# A nanobody interface on a DUF402 domain-containing protein

The binder covers a surface of strands and connecting loops on a DUF402 domain-containing protein from a Chloroflexota bacterium, where aromatic and aliphatic side chains lie among charged ones. All structures and binding outcomes here are computed, and none has been tested by experiment.

Target sequence, possibly one domain of the protein: MYPIVRVQKLIPDGSVWQRYRAYRLPDVHGVARVYGPAGTRWWNPLGGWVTRTPGISLFHPGHPFVISCHGPDDDKRFYIDIVRASTVGGDLIEYLDLYLDVMIDSARSVSEKDEQHLHRLDAAEQAFVRRARDDVRARIAARDPLFDPGSEYFALPAEAKLLEAVPD

Starting nanobody: QVQLVESGGGLVQAGDSLRLSCAASGRTLKVLQAGWFRQAPGKERERVASINIEENKTDYADSVKGRFTISRDNAKRTLYLQMNTLKPEDTAVYYCAARYEGNSFYWGQGTQVTVSS

Co-folded model of the target and the binder:
């Protein structure tokens, strides 16, 4: 049985921006893995939404990013948040979202969402975000397994595929 | 970037109606969720009403159900809150907020609503 973990995305004013409950998978090379089946409820200030596809997110306190791979088996996509100071506890994972996102589509095309909130960060934080973004892009180009849907980081055990979304 | 600006607040008497507007300007992005919040002095900000456009759902706080109606006009990029049968307890600064494609989220600066007994 996989333990349930709470995941909380914070924004720089300290408030919780998004949160959900999902299953903690065994770590791979010290990287925490969280599996949300289709039907997982994400909360946000406007009430949230329910996911339509399964997803696995990767967390490590040393990473300036959080990696999420989602979608049906034949159309896996990546959403990468640029973050600061992820914490990975037994029942709670938190991270601070610094607004800029990097995405990989199923054809491996890379794009960025220029979040309109970057101007709220001071110059030092904007520089950190750009360095982290550059690191992410370099790793994608180098075929880092963290950004490969076929890698062991995203391997879903057969028994986990039977899990239903964690109830609210 | 997107900017949200509220208008329509003011001082009214209990039992009156007001209609708040929230106009979006700047980049044209697809809106996914939108809503109204309020904050009275010394209290936490609370959600009043919301629309989830992707799920075609509206939701209201219990304290305003039957009295407040959220709506939007896509052509004008404007969100509305129709507030009927206002009570002194509805006194607060009202804020709009919206989530757009790309998971970007914006707040307005607020408009004061004061309901006298």
């Amino acid at each position: 049985m996989y333990p349930i973990v709470r995941v909380q995305k914070l924004i720089p004013d300290g408030s919780v921006w998004q949160r959900y409950r999902a299953y903690r998978l065994p770590d791979v090379h010290g990287v925490a893995r969280v599996y949300g089946p289709a039907g997982t409820r994400w909360w946000n200030p406007l009430g949230g939404w329910v996911t339509r596809t399964p997803g696995i997110s990767l967390f490590h306190p040393g990473h300036p990013f959080v990696i999420s791979c989602h979608g049906p088996d034949d159309d896996k996509r990546f959403y990468i948040d640029i973050v600061r100071a992820s914490t990975v506890g037994g029942d709670l994972i938190e991270y601070l979202d610094l607004y800029l996102d990097v995405m990989i589509d199923s054809a491996r095309s890379v794009s960025e969402k220029d979040e309109q909130h970057l101007h709220r960060l001071d110059a030092a934080e904007q520089a950190f975000v750009r360095r982290a973004r550059d690191d992410v892009r370099a790793r994608i180009a180098a075929r880092d397994p963290l950004f490969d849907p076929g890698s062991e980081y995203f391997a879903l055990p057969a028994e986990a595929k039977l899990l239903e979304a964690v109830p609210d | 970037q997107v900017q949200l600006v509220e208008s329509g607040g003011g001082l009214v008497q209990a039992g009156d109606s007001l209609r708040l507007s929230c106009a979006a300007s700047g980049r044209t992005l697809k809106v996914l969720q939108a809503g109204w919040f309020r904050q009275a002095p010394g209290k936490e900000r609370e959600r009043v009403a919301s629309i989830n456009i992707e799920e075609n759902k509206t939701d209201y706080a219990d304290s305003v159900k039957g009295r407040f109606t959220i709506s939007r006009d896509n052509a004008k990029r404007t969100l509305y809150l129709q507030m009927n049968t206002l009570k002194p307890e509805d006194t607060a600064v009202y804020y709009c907020a919206a989530r757009y494609e790309g998971n970007s989220f914006y707040w307005g600066q607020g408009t004061q609503v004061t309901v006298s007994s």

Numbering is sequential along each chain and follows no antibody scheme. Mutations are always in the binder, and each variant is built from and compared with the incumbent, the best design so far.

## CDR1 and CDR3 around the target's L46 and W49

Following Q to Y at position 33 in CDR1, with A to L at 97 and G to R at 102 in CDR3, predicted binding is sharply reduced. Binder Q33 originally hydrogen-bonds to target N44 and the G48 backbone and lies against L46, while binder A97 grazes L46 and G102 grazes target Y79 and K113. The variant has no reliable placement. All three replacements are larger, so crowding is plausible.

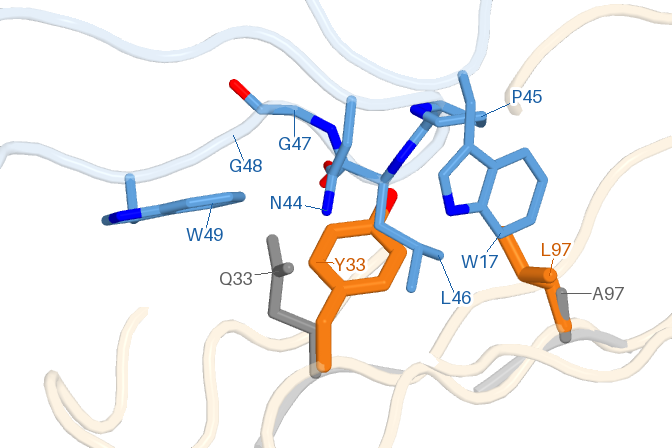
Q to Y at 33 and A to L at 97, laid onto the earlier pose near target N44, L46 and W49, with old side chains gray, new ones orange and target residues blue. Throughout, dashed lines are the polar contacts of just the one model drawn; the description keeps to bonds found in a majority of the models.

Against the target, the variant with R to F at position 99 in CDR3 is predicted to perform better than the incumbent, and replaces it. Both side chains rest against target W49, but phenylalanine probably suits the indole better, offering a rigid nonpolar face with no charge to bury. Binder Q33 gains contacts with target W49 and the G47 backbone, although binder Y106 loses target Q116 and binder K30 approaches the like-charged target R52.

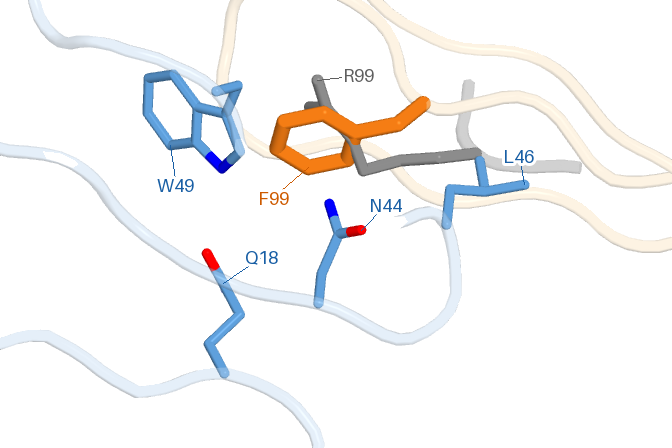
R to F at 99, with target Q18, N44, L46 and W49.

A variant combining K to R at position 30 and Q to M at 33 in CDR1 with N to G at 56 in CDR2 is expected to bind more strongly, and all three mutations are kept. Binder M33 gives up glutamine's hydrogen bonds and lies against target L46, G47 and W49, a largely nonpolar surface suited to methionine. Binder R30 remains near target R52, and position 56 has no steady contact either way. No single mutation can be credited.

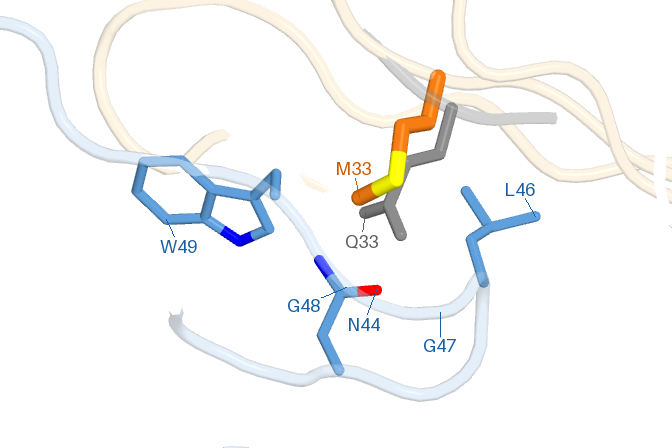
Q to M at 33, with target N44, L46, G47, G48 and W49.

## The CDR loops from the target's W17 to R52

After R to Y at position 30, N to G at 52 in CDR2 and F to N at 105 in CDR3, predicted binding falls steeply. The model cannot settle on a complex. In the incumbent, binder N52 hydrogen-bonds to the target G48 backbone, and binder F105 spans target W17, N44, P45 and L46. Losing that bond and ring may outweigh any relief from removing the positive charge beside target R52.

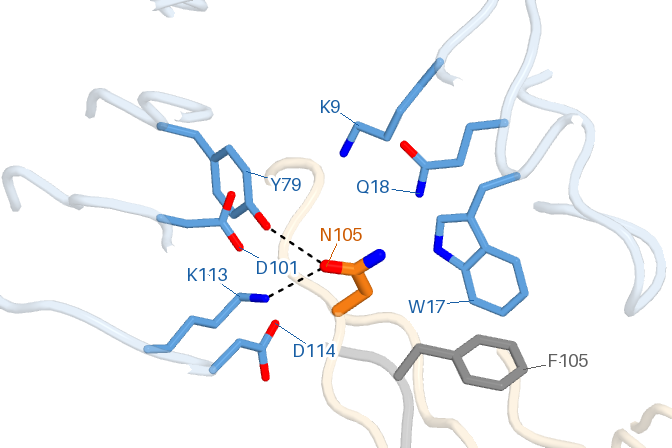
F to N at 105, with target residues including W17, Q18, Y79 and K113.

The variant with N to Q at position 103 in CDR3 performs on par with the incumbent in the prediction and is not retained. The longer amide keeps the contact with target Y79 and reaches W42, and its backbone hydrogen-bonds to Y79. These added contacts bring no evident benefit.

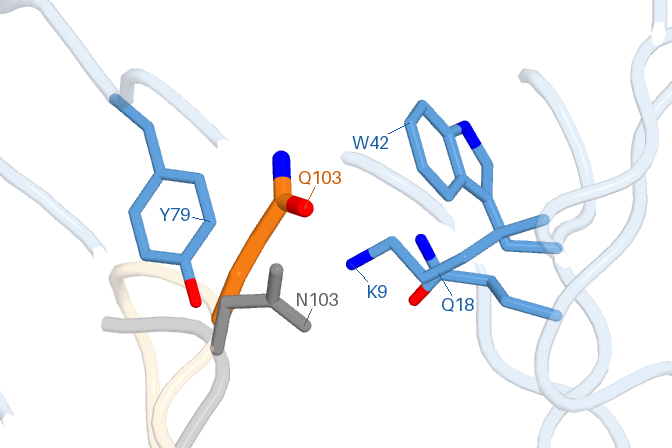
N to Q at 103, with target K9, Q18, W42 and Y79.

With R to K at position 30, V to P at 31 and M to Q at 33, all in CDR1, the binder is expected to bind as strongly as the incumbent, which stays. Binder K30 and P31 make no steady contact, and Q33 restores hydrogen bonds to target N44 and the G47 and G48 backbone. Binder R47 loses its bond to the target L46 backbone, and binder F105 loses target N44. Gains and losses may cancel.

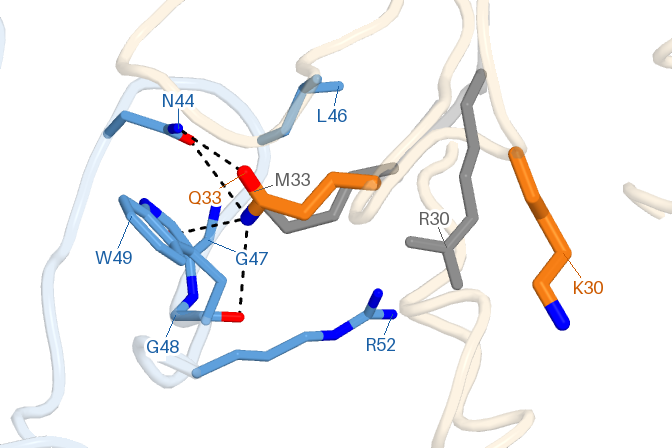
M to Q at 33 and R to K at 30, with target N44, L46, W49 and R52.

Following F to M at position 99, predicted binding is reduced. Methionine still meets target W49, but a flexible chain probably matches the indole less well than a flat ring does. Binder M33 gains target G48, while binder N103 loses target Y79 and binder R27 comes near the like-charged target R77.

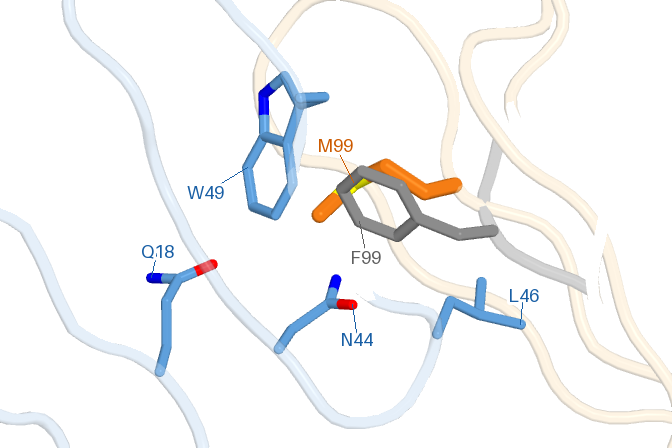
F to M at 99, with target Q18, N44, L46 and W49.

The variant carrying A to E at position 34 in CDR1, E to D at 55 in CDR2 and F to Y at 99 is predicted to perform far worse than the incumbent. No dependable complex emerges. Glutamate puts a charge where binder A34 skims the nonpolar target L46, aspartate shortens a side chain that forms a salt bridge with target R41, and tyrosine adds a hydroxyl to the ring facing target W49. Any could contribute.

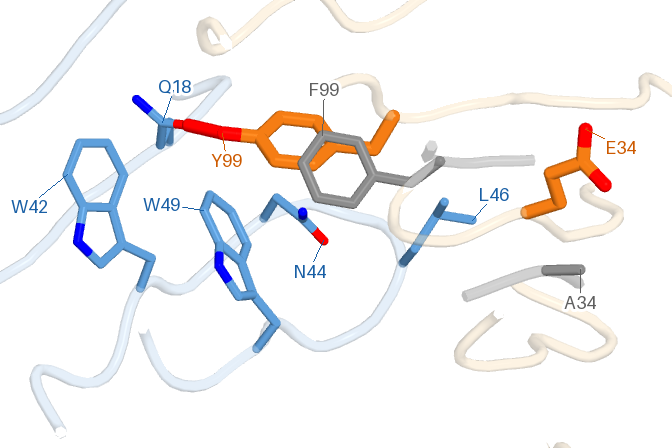
F to Y at 99 and A to E at 34, with target W42, N44, L46 and W49.

## CDR2 and the neighboring loops at the target's L46, R41, R52 and K113

A binder with E to Y at position 54 in CDR2, plus N to M at 103 and S to R at 104 in CDR3, is expected to bind far more weakly. Its position on the target is unresolved. Binder E54 previously forms a salt bridge with target R52, while N103 and S104 touch target Y79 and K113, respectively. Removing an ion pair and placing arginine near a lysine could both be costly.

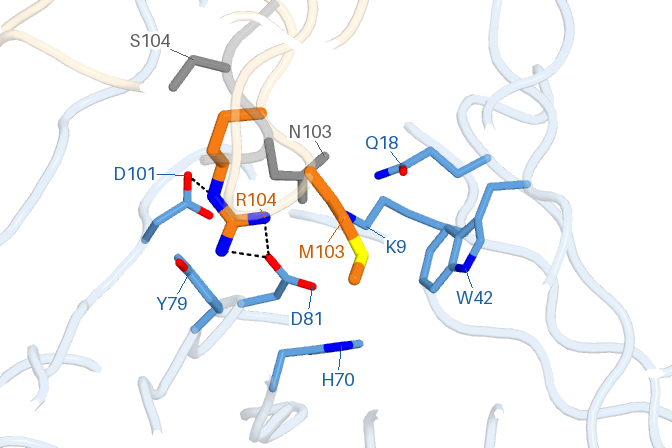
N to M at 103 and S to R at 104, with target residues including Q18, W42 and Y79.

After S to L at position 50 in CDR2, predicted binding drops sharply. Binder S50 hydrogen-bonds to the target L46 backbone in the incumbent, and this mutation alone leaves the model without a credible complex. Leucine cannot make that side-chain bond and is probably too bulky so close to the target loop.

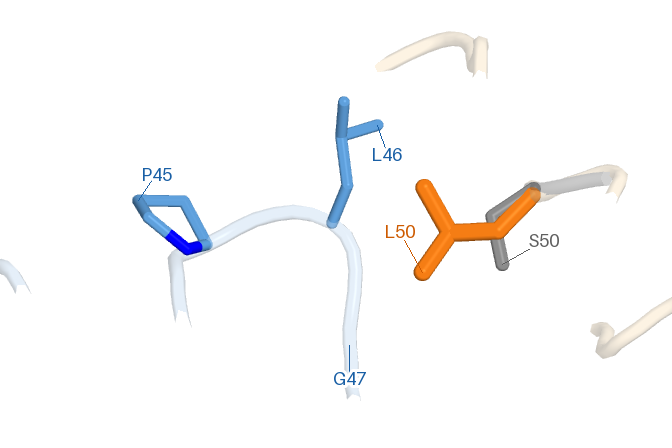
S to L at 50, laid onto the earlier pose beside target P45, L46 and G47.

The variant with R to F at position 30, A to P at 98 in CDR3 and S to F at 104 performs far worse in the prediction. It cannot be placed with confidence. Rings replace the binder side chains near target R52 and K113, and proline replaces an alanine that only brushes target L46. Proline may distort the base of CDR3, but its effect is not isolated.

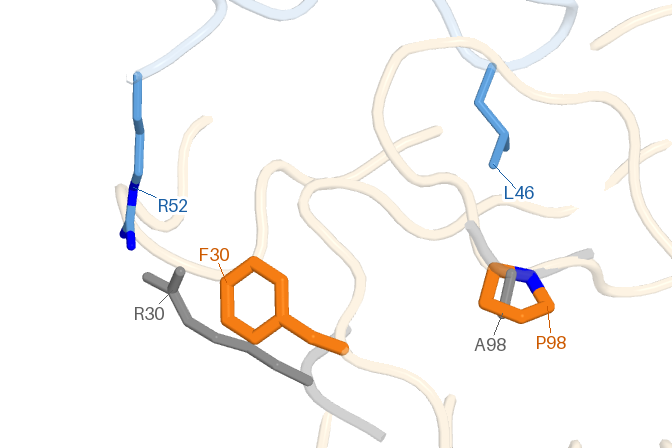
R to F at 30 and A to P at 98, laid onto the earlier pose near target L46 and R52.

With N to T at position 52, E to Q at 54 and E to M at 55, all in CDR2, the binder is expected to bind much more weakly. No reliable arrangement is found. Neutral replacements cannot form the salt bridges from binder E54 to target R52 and from E55 to R41, and threonine may not reach the target G48 backbone as asparagine does. The loop's polar contacts appear to matter collectively.

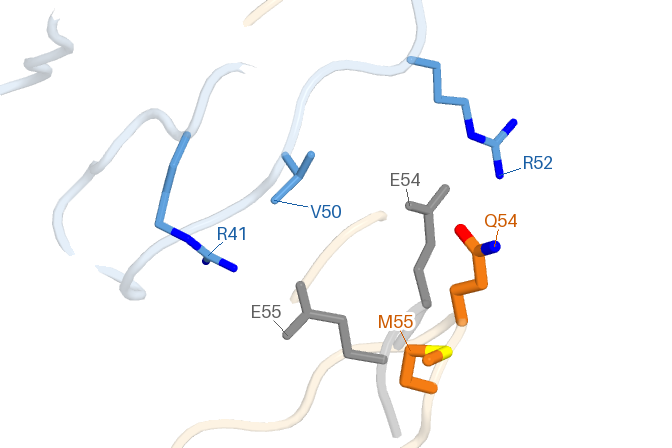
E to Q at 54 and E to M at 55, laid onto the earlier pose near target R41, V50 and R52.

## The target's L46, W49 and K113 and their surroundings

Following L to I at position 32 and A to V at 34 in CDR1, with S to L at 104, predicted binding is greatly enhanced, and this variant becomes the incumbent. Binder I32 reaches target W49, whereas L32 has no steady contact. Binder V34 still only skims target L46, and L104 lies against target K113, where it may cover more of the lysine's hydrocarbon stem than serine does. Improved nonpolar packing is a likely reason, though the individual contributions are unknown.

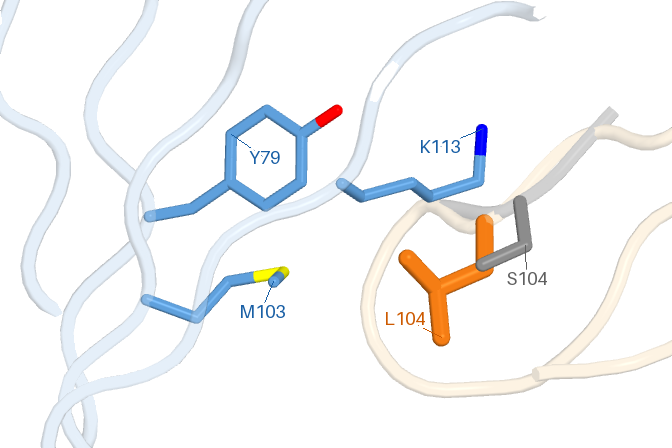
S to L at 104, with target Y79, M103 and K113.

The variant with I to L at position 32, M to F at 33 and A to F at 97 is predicted to perform far worse than the incumbent. Its binding geometry is uncertain. It reverts the isoleucine touching target W49 and introduces two rings where binder M33 and A97 already meet target L46. As with the earlier tyrosine and leucine at these positions, space may be lacking.

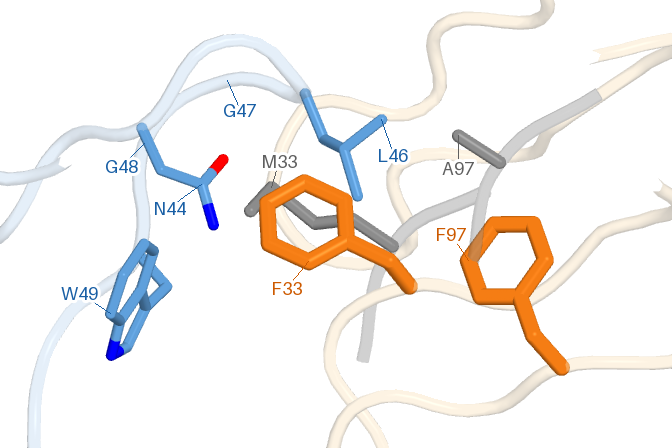
M to F at 33 and A to F at 97, with target N44, L46, G47 and W49.

A binder with M to Q at position 33, G to N at 56 and L to R at 104 is expected to bind more weakly. Binder Q33 recovers its hydrogen bonds to the target, and N56 makes no steady contact. Binder R104 loses the leucine's contact with target K113 and merely grazes target M103. Because glutamine at 33 appears in an earlier neutral variant, arginine is the likelier cause, perhaps through charge repulsion.

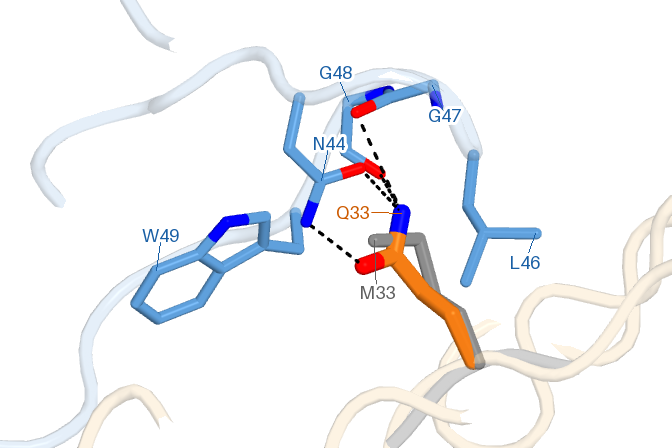
M to Q at 33, with target N44, L46, G47, G48 and W49.

After R to N at position 30, F to K at 99 and F to Y at 105, predicted binding is greatly reduced. The model yields no trustworthy complex. Binder R30 previously rests against target R52 despite their like charges. Lysine removes the ring facing target W49, and tyrosine adds a hydroxyl where binder F105 fits against target W17, N44, P45 and L46, which may leave it crowded or unpaired.

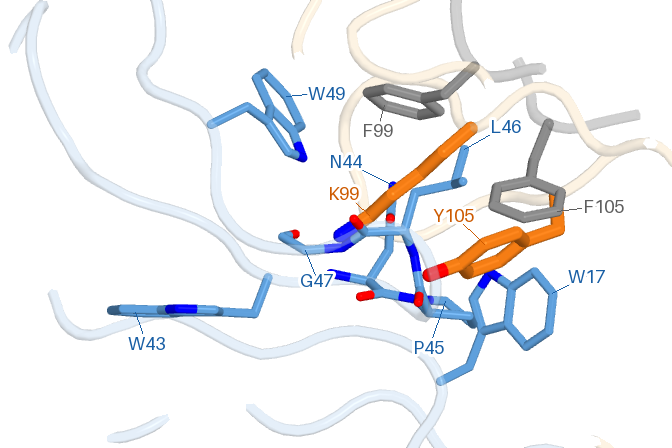
F to Y at 105 and F to K at 99, laid onto the earlier pose near target W17, P45, L46 and W49.

The variant with R to D at position 30, S to E at 50 and N to D at 103 performs far worse in the prediction. Its placement is indeterminate. Aspartate at 30 could in principle pair with target R52, but the other mutations put charges where binder S50 skims target L46 and binder N103 touches target Y79. Glutamate at 50 may also share leucine's problem of size.

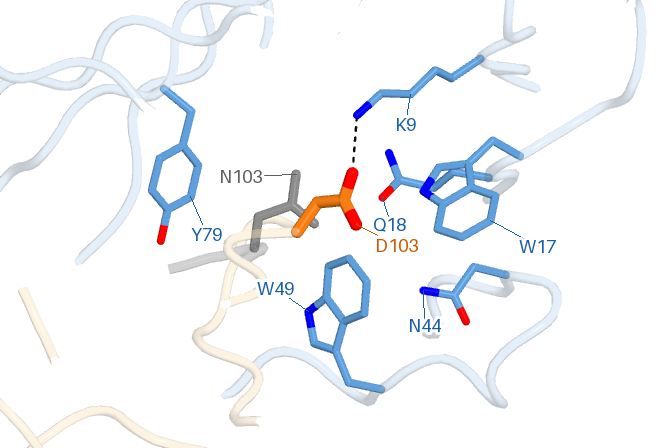
N to D at 103, with target K9, W17, Q18 and Y79.

## The whole interface

The best design carries R30, I32, M33, V34, G56, F99 and L104 in place of the starting residues. Its interface is modelled with confidence, and it is predicted to bind far better than the starting nanobody.

Best design: QVQLVESGGGLVQAGDSLRLSCAASGRTLRVIMVGWFRQAPGKERERVASINIEEGKTDYADSVKGRFTISRDNAKRTLYLQMNTLKPEDTAVYYCAAFYEGNLFYWGQGTQVTVSS

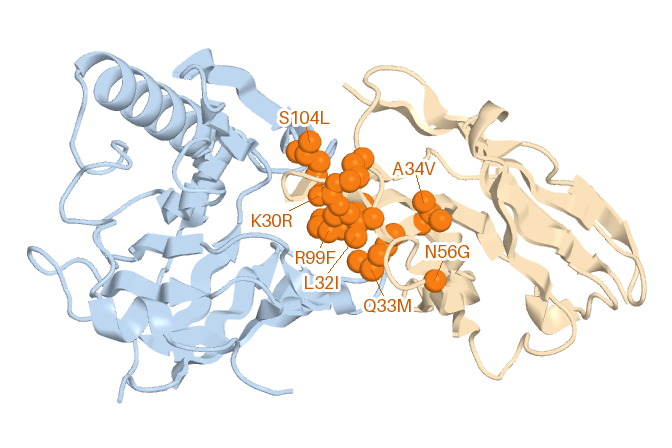
The final complex, with the target pale blue, the binder pale orange and side chains that differ from the start as orange spheres.

The predictions favor close nonpolar coverage of target L46 and W49. Binder I32, M33 and F99 meet W49, and phenylalanine at 99 outperforms both arginine and methionine. Binder M33, A97 and the framework residues F37 and R47 surround L46, while F105 links that loop to target W17. Glutamine also appears workable at 33. Toward the edge, the favored design has a neutral amide at 103 against target Y79 and leucine at 104 against target K113. In CDR2 it keeps a small serine at 50, asparagine at 52 for the target G48 backbone, and glutamates at 54 and 55 for target R52 and R41.

The clearest substitution to avoid is leucine at 50. Evidence from combined mutations, which is less certain, also argues against aromatic rings at 33, bulk at 97, acidic side chains beside target L46, arginine at 104, replacing F105 and neutralizing the CDR2 glutamates.